Engineer: The target is a polyketide cyclase/dehydrase/lipid transport protein from Herbaspirillum.

Target sequence: MSAPLPVLVLHVTLPVAAAQAYAFLADPRNMAQWASGLGQGLTQEGGAWVAEGETGKVSIRFAEPNPYGVLDHEVTLPGGARVAVPMRVVANGDAASELTFILFRQPGMDDKKFAEDAQWVMHDLQALQRLLSPPADSAGQAAAPAP

Starting minibinder sequence: SIFDAIEYDEDLSEKEKKRLKDLVRDLYDELKPLDIKRVTFSKNEFLLTMEIDTKDGYRYVYVLDGDQALGMKFDKNGNLLSYNIYKRKKR

Computed backbone of the complex, before any changes:
């Protein structure tokens, strides 16, 4: 019965085909390589994946494998709060892809906290972009498209 | 001015002041017309944040992480009106 939350859609262009991006992102064991805050990485416990975060145990449920580029996950924070993280990857030509991340402004979150969360997400998406860049170091690589 | 707010802040390091001044220089055309009510800084281990309140009720929040800044414009009710991502210009 609550009003819809304010939202920001964040995105990054990845320099790999959508199928390659999906295969990498759909594997929970890869998440700690680009997403910050997961310590030693995720360990499977039943239908969820668990990491030790700074303030306690974090668990993540991932979308079932699918052909549509759906990478949604649900994060359960210490204390039990659940946060939906809708993510999608789609083709952007045959050698690049576009990843979207929907960030919801939680009730009571002030402007500063929302902006900080958005920057943290962009930090992680850009780490992912660098990780998926060709194996040459990034010294001569063209700059990523600006939003 | 925003430069004075940065320069005379008691808690910012010299590195943080330089980073913020570079941002303000990069964003001169965007920030120049603002009728500023207040400038506030905050930081944690990873992020440096500048908030600008304008006399006409807008809030601009700039979150800095290395050479990048995410800037957001809010109205007085907290509605996000726009955002941009800025890379630090070479000087």
């Amino acid at each position: 019965m609550s009003a819809p939350l304010p939202v920001l859609v964040l995105h990054v262009t990845l320099p790999v085909a959508a199928a390659q991006a999906y295969a990498f992102l759909a594997d929970p064991r890869n998440m700690a390589q680009w997403a910050s805050g997961l310590g030693q990485g995720l360990t499977q416990e039943g239908g969820a994946w668990v990491a030790e975060g700074e303030t306690g145990k974090v668990s993540i449920r991932f979308a079932e494998p699918n052909p549509y580029g759906v990478l949604d996950h649900e994060v359960t924070l210490p204390g039990g709060a659940r946060v939906a993280v809708p993510m999608r990857v789609v083709a952007n030509g045959d050698a690049a892809s576009e990843l979207t991340f929907i960030l919801f402004r939680q009730p009571g979150m002030d402007d500063k906290k929302f902006a900080e969360d958005a920057q943290w997400v962009m930090h992680d998406l850009q780490a992912l972009q660098r990780l998926l860049s060709p194996p040459a170091d990034s010294a001569g690589q063209a700059a990523a498209p600006a939003p | 001015s925003i430069f004075d707010a940065i320069e005379y802040d008691e808690d910012l390091s010299e590195k943080e002041k330089k980073r913020l001044k570079d941002l303000v220089r990069d964003l001169y055309d965007e920030l120049k017309p603002l009728d500023i009510k207040r400038v506030t800084f905050s930081k944690n281990e990873f992020l440096l944040t500048m908030e600008i309140d304008t006399k006409d009720g807008y809030r601009y929040v700039y979150v800095l992480d290395g050479d990048q800044a995410l800037g957001m414009k809010f109205d007085k009710n907290g509605n996000l009106l726009s955002y941009n991502i800025y890379k630090r210009k070479k000087r």

Analyst: All structures and binding changes here are computed, reflecting a model's assessment of each variant's interface rather than a measurement.

Engineer: What happens on mutating the binder's phenylalanine 74 to aspartate?

Analyst: Predicted affinity decreases sharply. Phe74, on the binder's fourth strand, rests against Asp111 and Phe114 in a target helix. With aspartate, the model cannot place the binder reliably, plausibly because a small charged group replaces a broad nonpolar surface. The starting design remains our template, the best so far.

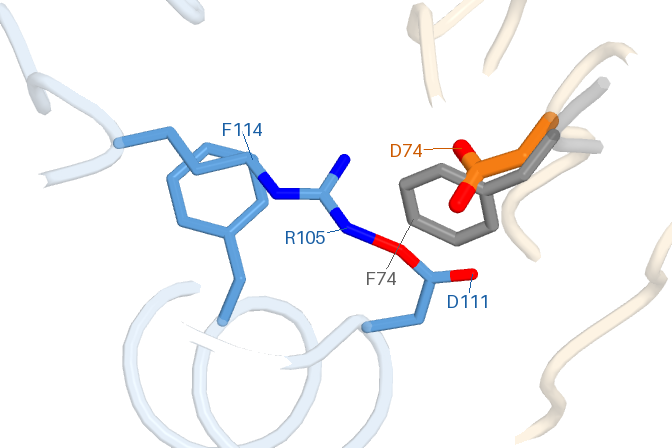
Phenylalanine 74 to aspartate near Arg105, Asp111 and Phe114, with the old side chain gray, the new one orange and target residues blue. Dashes in these pictures mark polar contacts in a single prediction; the text goes by what most predictions agree on, which may be fewer bonds.

Engineer: What about valine 61 to alanine, aspartate 65 to valine and leucine 80 to glutamate?

Analyst: Predicted binding is much weaker, with no dependable complex. In the template, Val61 touches the target's Ala115, Asp65 hydrogen-bonds to its His123, and Leu80 grazes its Leu8 and Phe114. Lost packing, a lost hydrogen bond or charge near nonpolar residues could each be responsible.

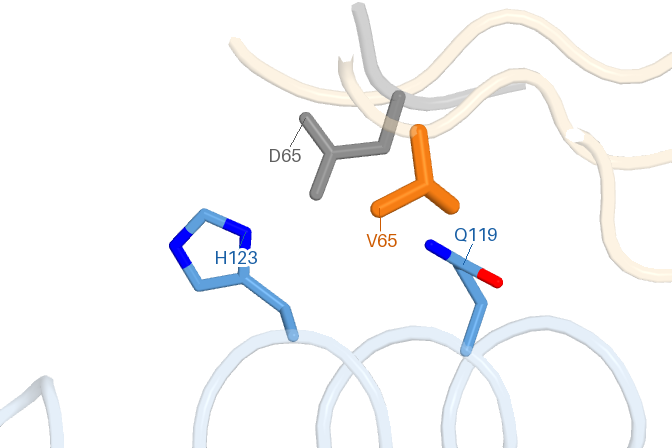
Aspartate 65 to valine, overlaid on the template's pose, with target Gln119 and His123.

Engineer: And glutamate 51 to aspartate with arginine 59 to isoleucine?

Analyst: Predicted binding is greatly reduced, and the binder's position becomes uncertain. Glu51 lies against the target's Lys112, while Arg59 forms a salt bridge with its Asp111. Aspartate has less reach and isoleucine cannot pair with a charge, but this variant doesn't separate those effects.

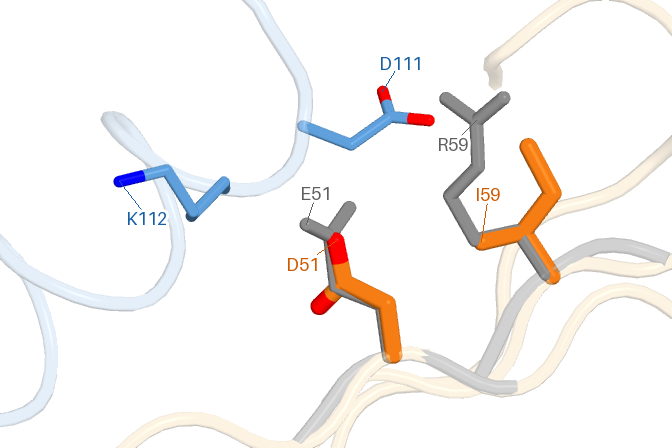
Glutamate 51 to aspartate and arginine 59 to isoleucine, superimposed on the template's pose, with target Asp111 and Lys112.

Engineer: Suppose we change valine 61 to isoleucine, tyrosine 62 to phenylalanine and tyrosine 83 to asparagine.

Analyst: Predicted binding is essentially unchanged, so the template stays. Ile61 keeps the contact with the target's Ala115 and also reaches its Asp111 and Lys112. Neither residue at 62 consistently touches the target, and Asn83 meets the target's Leu8 as tyrosine does. The added contacts bring no net gain.

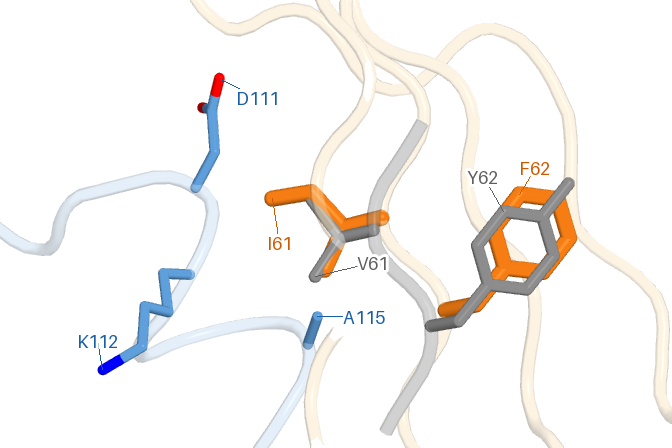
Valine 61 to isoleucine and tyrosine 62 to phenylalanine, with target Asp111, Lys112 and Ala115.

Engineer: How does phenylalanine 46 to asparagine fare with valine 63 to tryptophan?

Analyst: Predicted affinity decreases steeply, and no convincing arrangement emerges. The template's Phe46 sits in a loop against the target's Trp120, and Val63 fits against its Ala115, Glu116 and Gln119. Asparagine may cover Trp120 poorly, or the new tryptophan may be too bulky beside the helix.

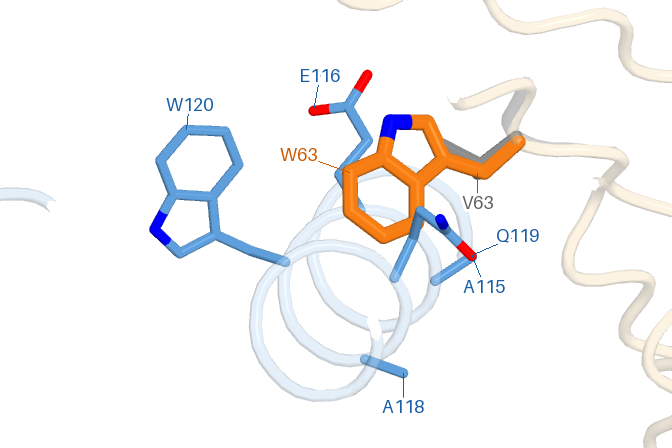
Valine 63 to tryptophan, placed on the template's pose, with target Ala115, Glu116, Ala118, Gln119 and Trp120.

Engineer: Take glutamate 51 to proline, glutamine 68 to serine and phenylalanine 74 to isoleucine.

Analyst: Predicted binding is far weaker, without a trustworthy pose. Proline could disrupt the binder's second strand, and serine may be too short for the hydrogen bonds Gln68 makes to the target's Gln119 and Gln126. The ring against the target's Phe114 also goes, so the cause is ambiguous.

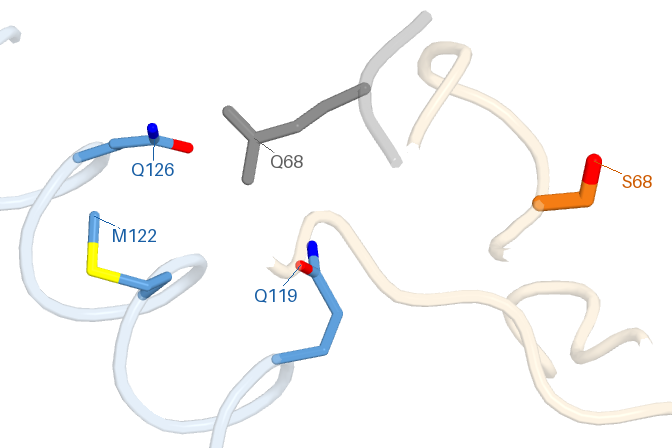
Glutamine 68 to serine, overlaid on the template's pose, with target Gln119, Met122 and Gln126.

Engineer: What comes of alanine 69 to asparagine and glycine 78 to asparagine?

Analyst: There is a large decrease in predicted affinity, and the docking is unresolved. Ala69 has no persistent target contact, but the backbone of Gly78 hydrogen-bonds to the target's Arg105. That binder loop may need glycine's flexibility, or Asn69 may disturb the fold.

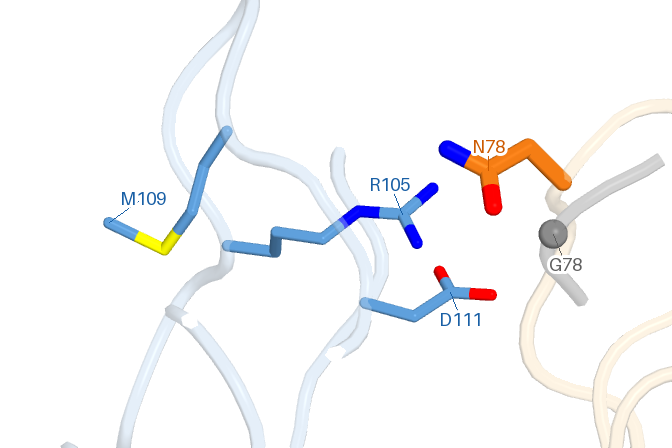
Glycine 78 to asparagine, with target Arg105, Met109 and Asp111.

Engineer: How about aspartate 65 to glutamate and leucine 80 to valine?

Analyst: Predicted binding is much stronger. Glu65, on the third strand, keeps the hydrogen bond to the target's His123 and adds one to its Gln119, probably through its extra reach. Val80 settles against the target's Phe114, which leucine only brushes. Either could drive the gain, and both enter the new template.

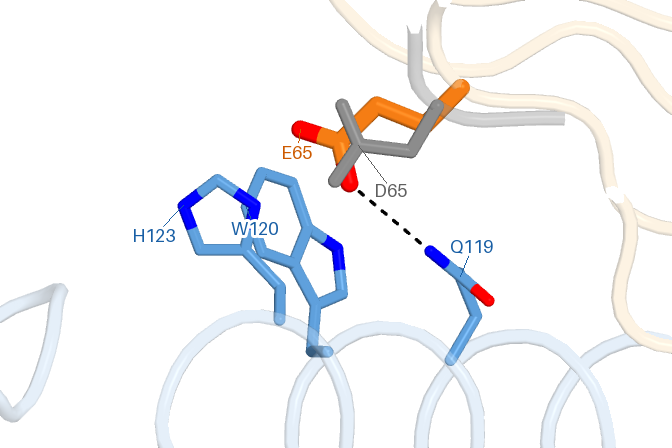
Aspartate 65 to glutamate, with target Gln119, Trp120 and His123.

Engineer: From there, what about glutamate 65 to aspartate, valine 80 to leucine and tyrosine 83 to threonine?

Analyst: Predicted binding is sharply reduced. Asp65 loses its hydrogen bond to the target's Gln119, and Leu80 contacts Leu8 instead of Phe114. In this template, Tyr83 covers the target's Leu8 and Leu10 and hydrogen-bonds to its Val9 backbone, whereas threonine scarcely reaches Leu8. The binder's Met72 loses Leu8 too, and a new backbone hydrogen bond from Val63 to Gln119 doesn't compensate. Undoing the previous mutations may account for much of this.

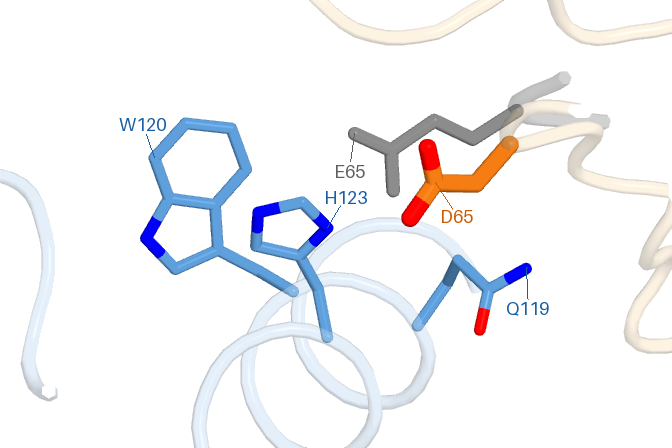
Glutamate 65 to aspartate, with target Gln119, Trp120 and His123.

Engineer: Consider leucine 70 to glutamine, phenylalanine 74 to isoleucine and glycine 78 to glutamine.

Analyst: Predicted affinity decreases greatly, leaving no reliable complex. Leu70 normally lies against the target's Ala118 and Gln119, where a polar amide may fit poorly. The binder's contacts with Phe114 and Arg105, through positions 74 and 78, are also at stake.

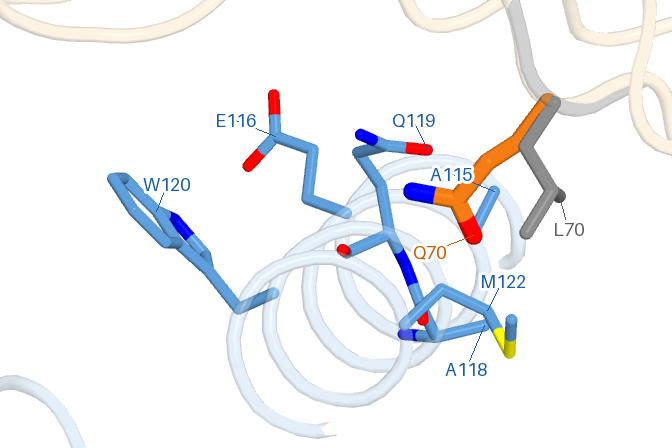
Leucine 70 to glutamine, superimposed on the template's pose, with target residues including Ala118, Gln119 and Met122.

Engineer: And glutamine 68 to phenylalanine, methionine 72 to tryptophan and phenylalanine 74 to tryptophan?

Analyst: Predicted binding is far weaker, and the model finds no clear placement. Phenylalanine cannot replace Gln68's hydrogen bond to the target's Gln126. Met72 already fits against the target's Leu8, Phe114 and Ala115, with Phe74 alongside, so the tryptophans may overcrowd that patch.

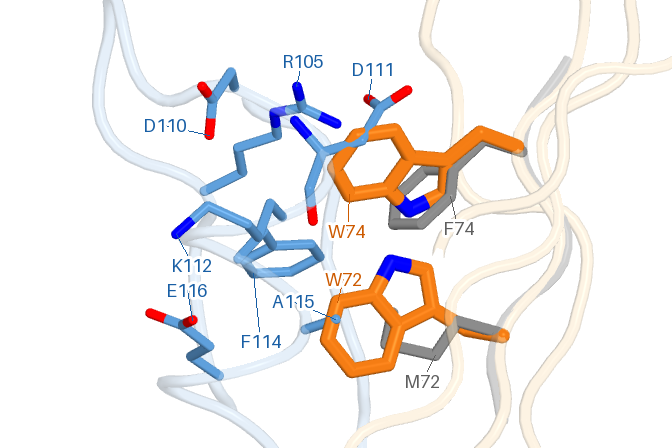
Methionine 72 and phenylalanine 74 to tryptophan, placed on the template's pose, with target residues including Asp111, Phe114 and Ala115.

Engineer: What does arginine 59 to isoleucine do alone?

Analyst: Predicted binding is heavily reduced, with the pose again uncertain. Isoleucine removes the salt bridge to the target's Asp111 and puts a branched, nonpolar group beside that charge. Here the mutation suffices for a large loss without any change at binder position 51.

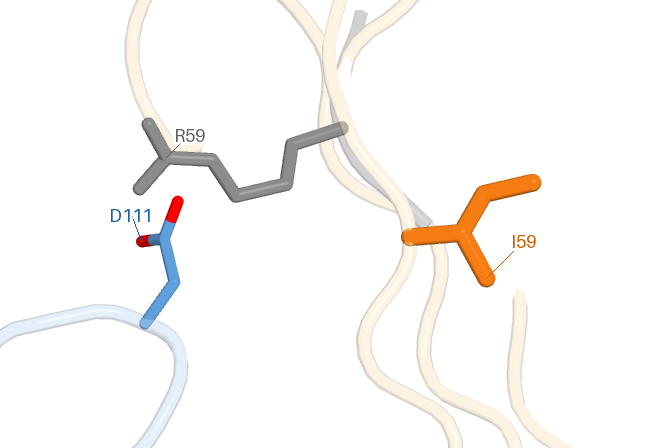
Arginine 59 to isoleucine, overlaid on the template's pose, with target Asp111.

Engineer: And arginine 59 to glutamate?

Analyst: Predicted affinity increases, and Glu59 joins the template. It still touches the target's Asp111, but like charges now replace the salt bridge, so the contacts don't explain the gain. The salt bridge is evidently dispensable in the model; isoleucine's problem may instead be its shape or lack of polarity.

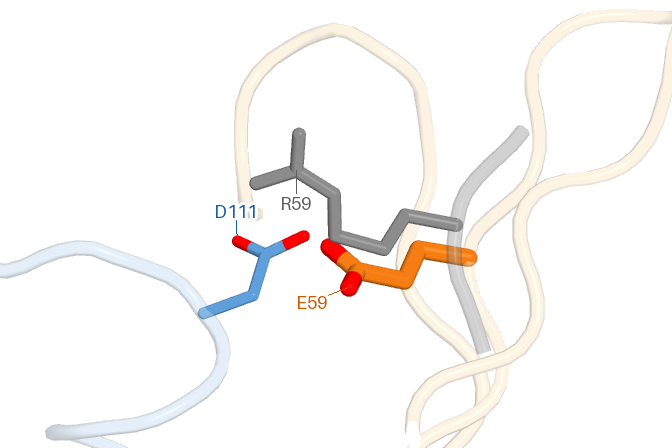
Arginine 59 to glutamate, with target Asp111.

Engineer: What follows from valine 63 to histidine, phenylalanine 74 to lysine and tyrosine 83 to glutamine?

Analyst: Predicted binding is much weaker, and no credible docking results. The template's Val63 and Phe74 lie along the target helix, both touching Ala115, while Tyr83 covers the target's Leu8 and Leu10. Polar or charged replacements probably weaken this packing, though their individual shares are unknown.

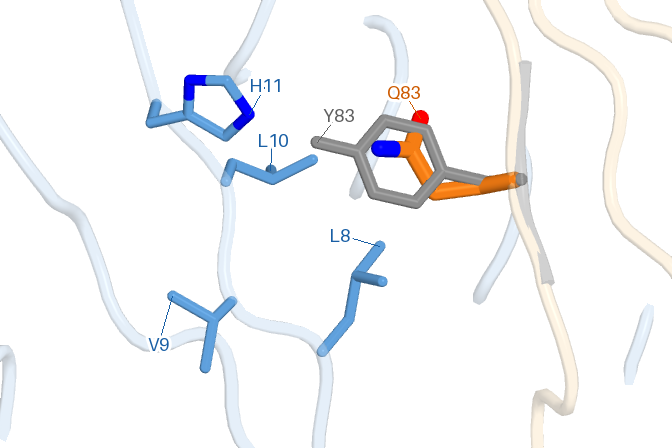
Tyrosine 83 to glutamine, superimposed on the template's pose, with target Leu8, Val9, Leu10 and His11.

Engineer: How about glutamate 59 to asparagine with glutamate 65 to aspartate?

Analyst: Predicted affinity is about the same, and the template is kept. Asn59 swaps the like-charge contact for a hydrogen bond to the target's Asp111. Asp65 still bonds to the target's Gln119 but loses its His123. The effects may cancel, or both may be small.

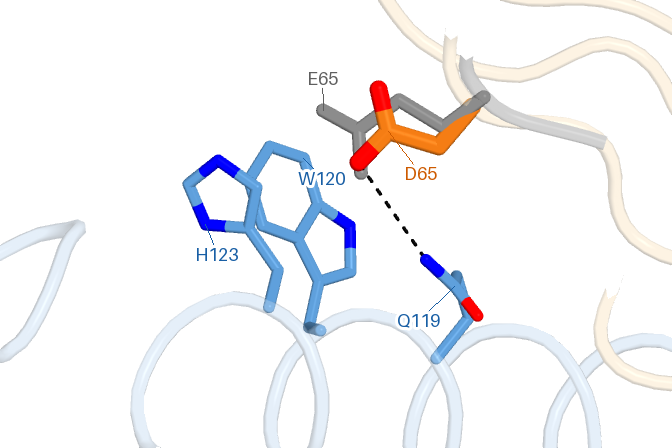
Glutamate 65 to aspartate, with target Gln119, Trp120 and His123.

Engineer: What if glutamate 65 to aspartate comes with phenylalanine 74 to isoleucine?

Analyst: Predicted binding is reduced. Asp65 again loses the target's His123, while Ile74 touches only its Asp111, giving up Phe114 and Ala115. Comparison with the previous variant suggests the missing ring matters, although Asn59 could have masked a cost of Asp65 there.

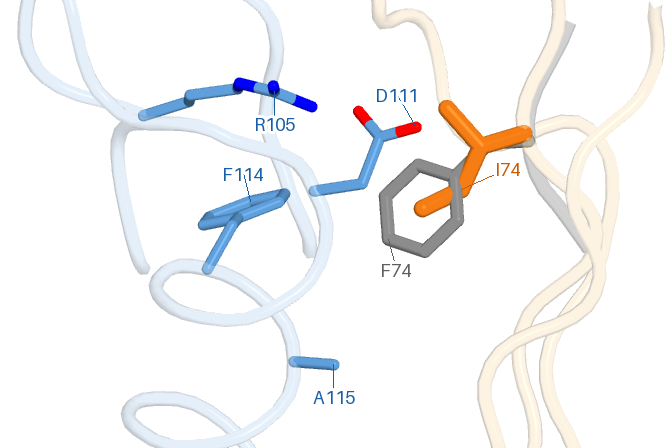
Phenylalanine 74 to isoleucine, with target Arg105, Asp111, Phe114 and Ala115.

Engineer: And phenylalanine 46 to methionine, leucine 70 to isoleucine and tyrosine 83 to phenylalanine?

Analyst: Predicted binding is improved, and all three carry into the template. Met46 preserves the contact with the target's Trp120, and Ile70 those with its Ala118 and Gln119. Phe83 retains the target's Leu8 and Leu10 and adds Met122. Dropping the hydroxyl may suit that nonpolar patch, but no mutation is isolated.

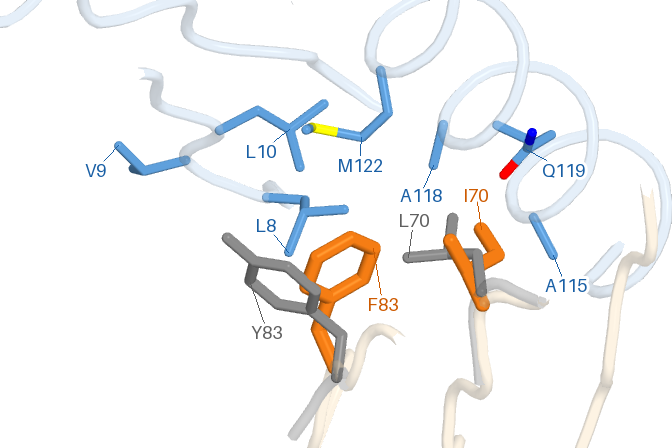
Tyrosine 83 to phenylalanine and leucine 70 to isoleucine, with target residues including Leu8, Leu10, Ala118, Gln119 and Met122.

Engineer: What about serine 42 to aspartate?

Analyst: Predicted affinity decreases sharply, and the binder has no well-defined position. Ser42, on the first strand, only skims the target's Lys112 and Glu116. Aspartate might repel Glu116 or unsettle the binder's sheet, but such light contacts leave the cause unclear.

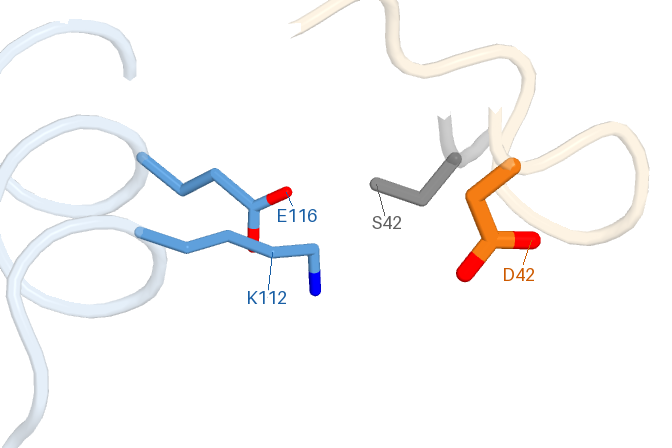
Serine 42 to aspartate, overlaid on the template's pose, with target Lys112 and Glu116.

Engineer: Which design is best overall?

Analyst: The template carrying Met46, Glu59, Glu65, Ile70, Val80 and Phe83. Its predicted binding is much stronger than the starting design's, with a confidently modelled interface.

Final sequence: SIFDAIEYDEDLSEKEKKRLKDLVRDLYDELKPLDIKRVTFSKNEMLLTMEIDTKDGYEYVYVLEGDQAIGMKFDKNGNVLSFNIYKRKKR

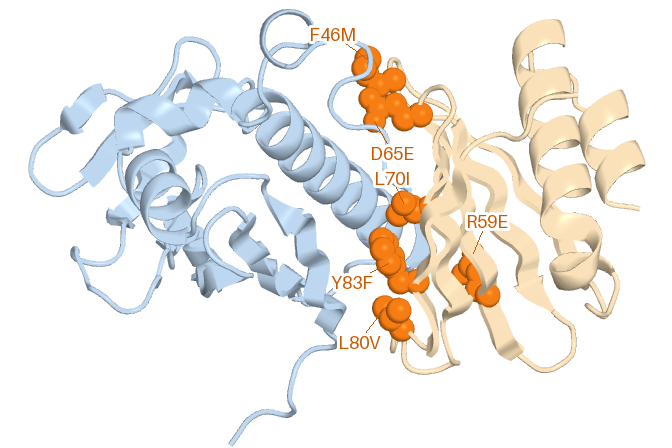
The whole final complex, with the target pale blue, the binder pale orange and side chains that differ from the start as orange spheres.

Engineer: So what does this target want from a binder?

Analyst: The predictions favor a sheet presenting nonpolar side chains to the target helix: compact Val61, Val63 and Ile70 around the target's Ala115, Ala118 and Gln119, and Met72, Phe74 and Val80 against its Phe114. The binder's Phe83 covers the target's Leu8, Leu10 and Met122, while Met46 and Leu47 cover its Trp120.

Around that core, they favor polar partners: the binder's Glu65 for the target's Gln119 and His123, Gln68 for Gln126, Thr49 for Glu116, Glu51 beside Lys112, and the Gly78 backbone for Arg105. Binder position 59, facing Asp111, appears to want polarity without needing a positive charge.

The clearest things to avoid are aspartate at binder positions 42 or 74 and isoleucine at 59, each of which greatly reduces predicted binding alone. Tryptophans or polar replacements along the helix-facing core, and replacing Gly78, also look unfavorable, though that evidence comes from combined mutations.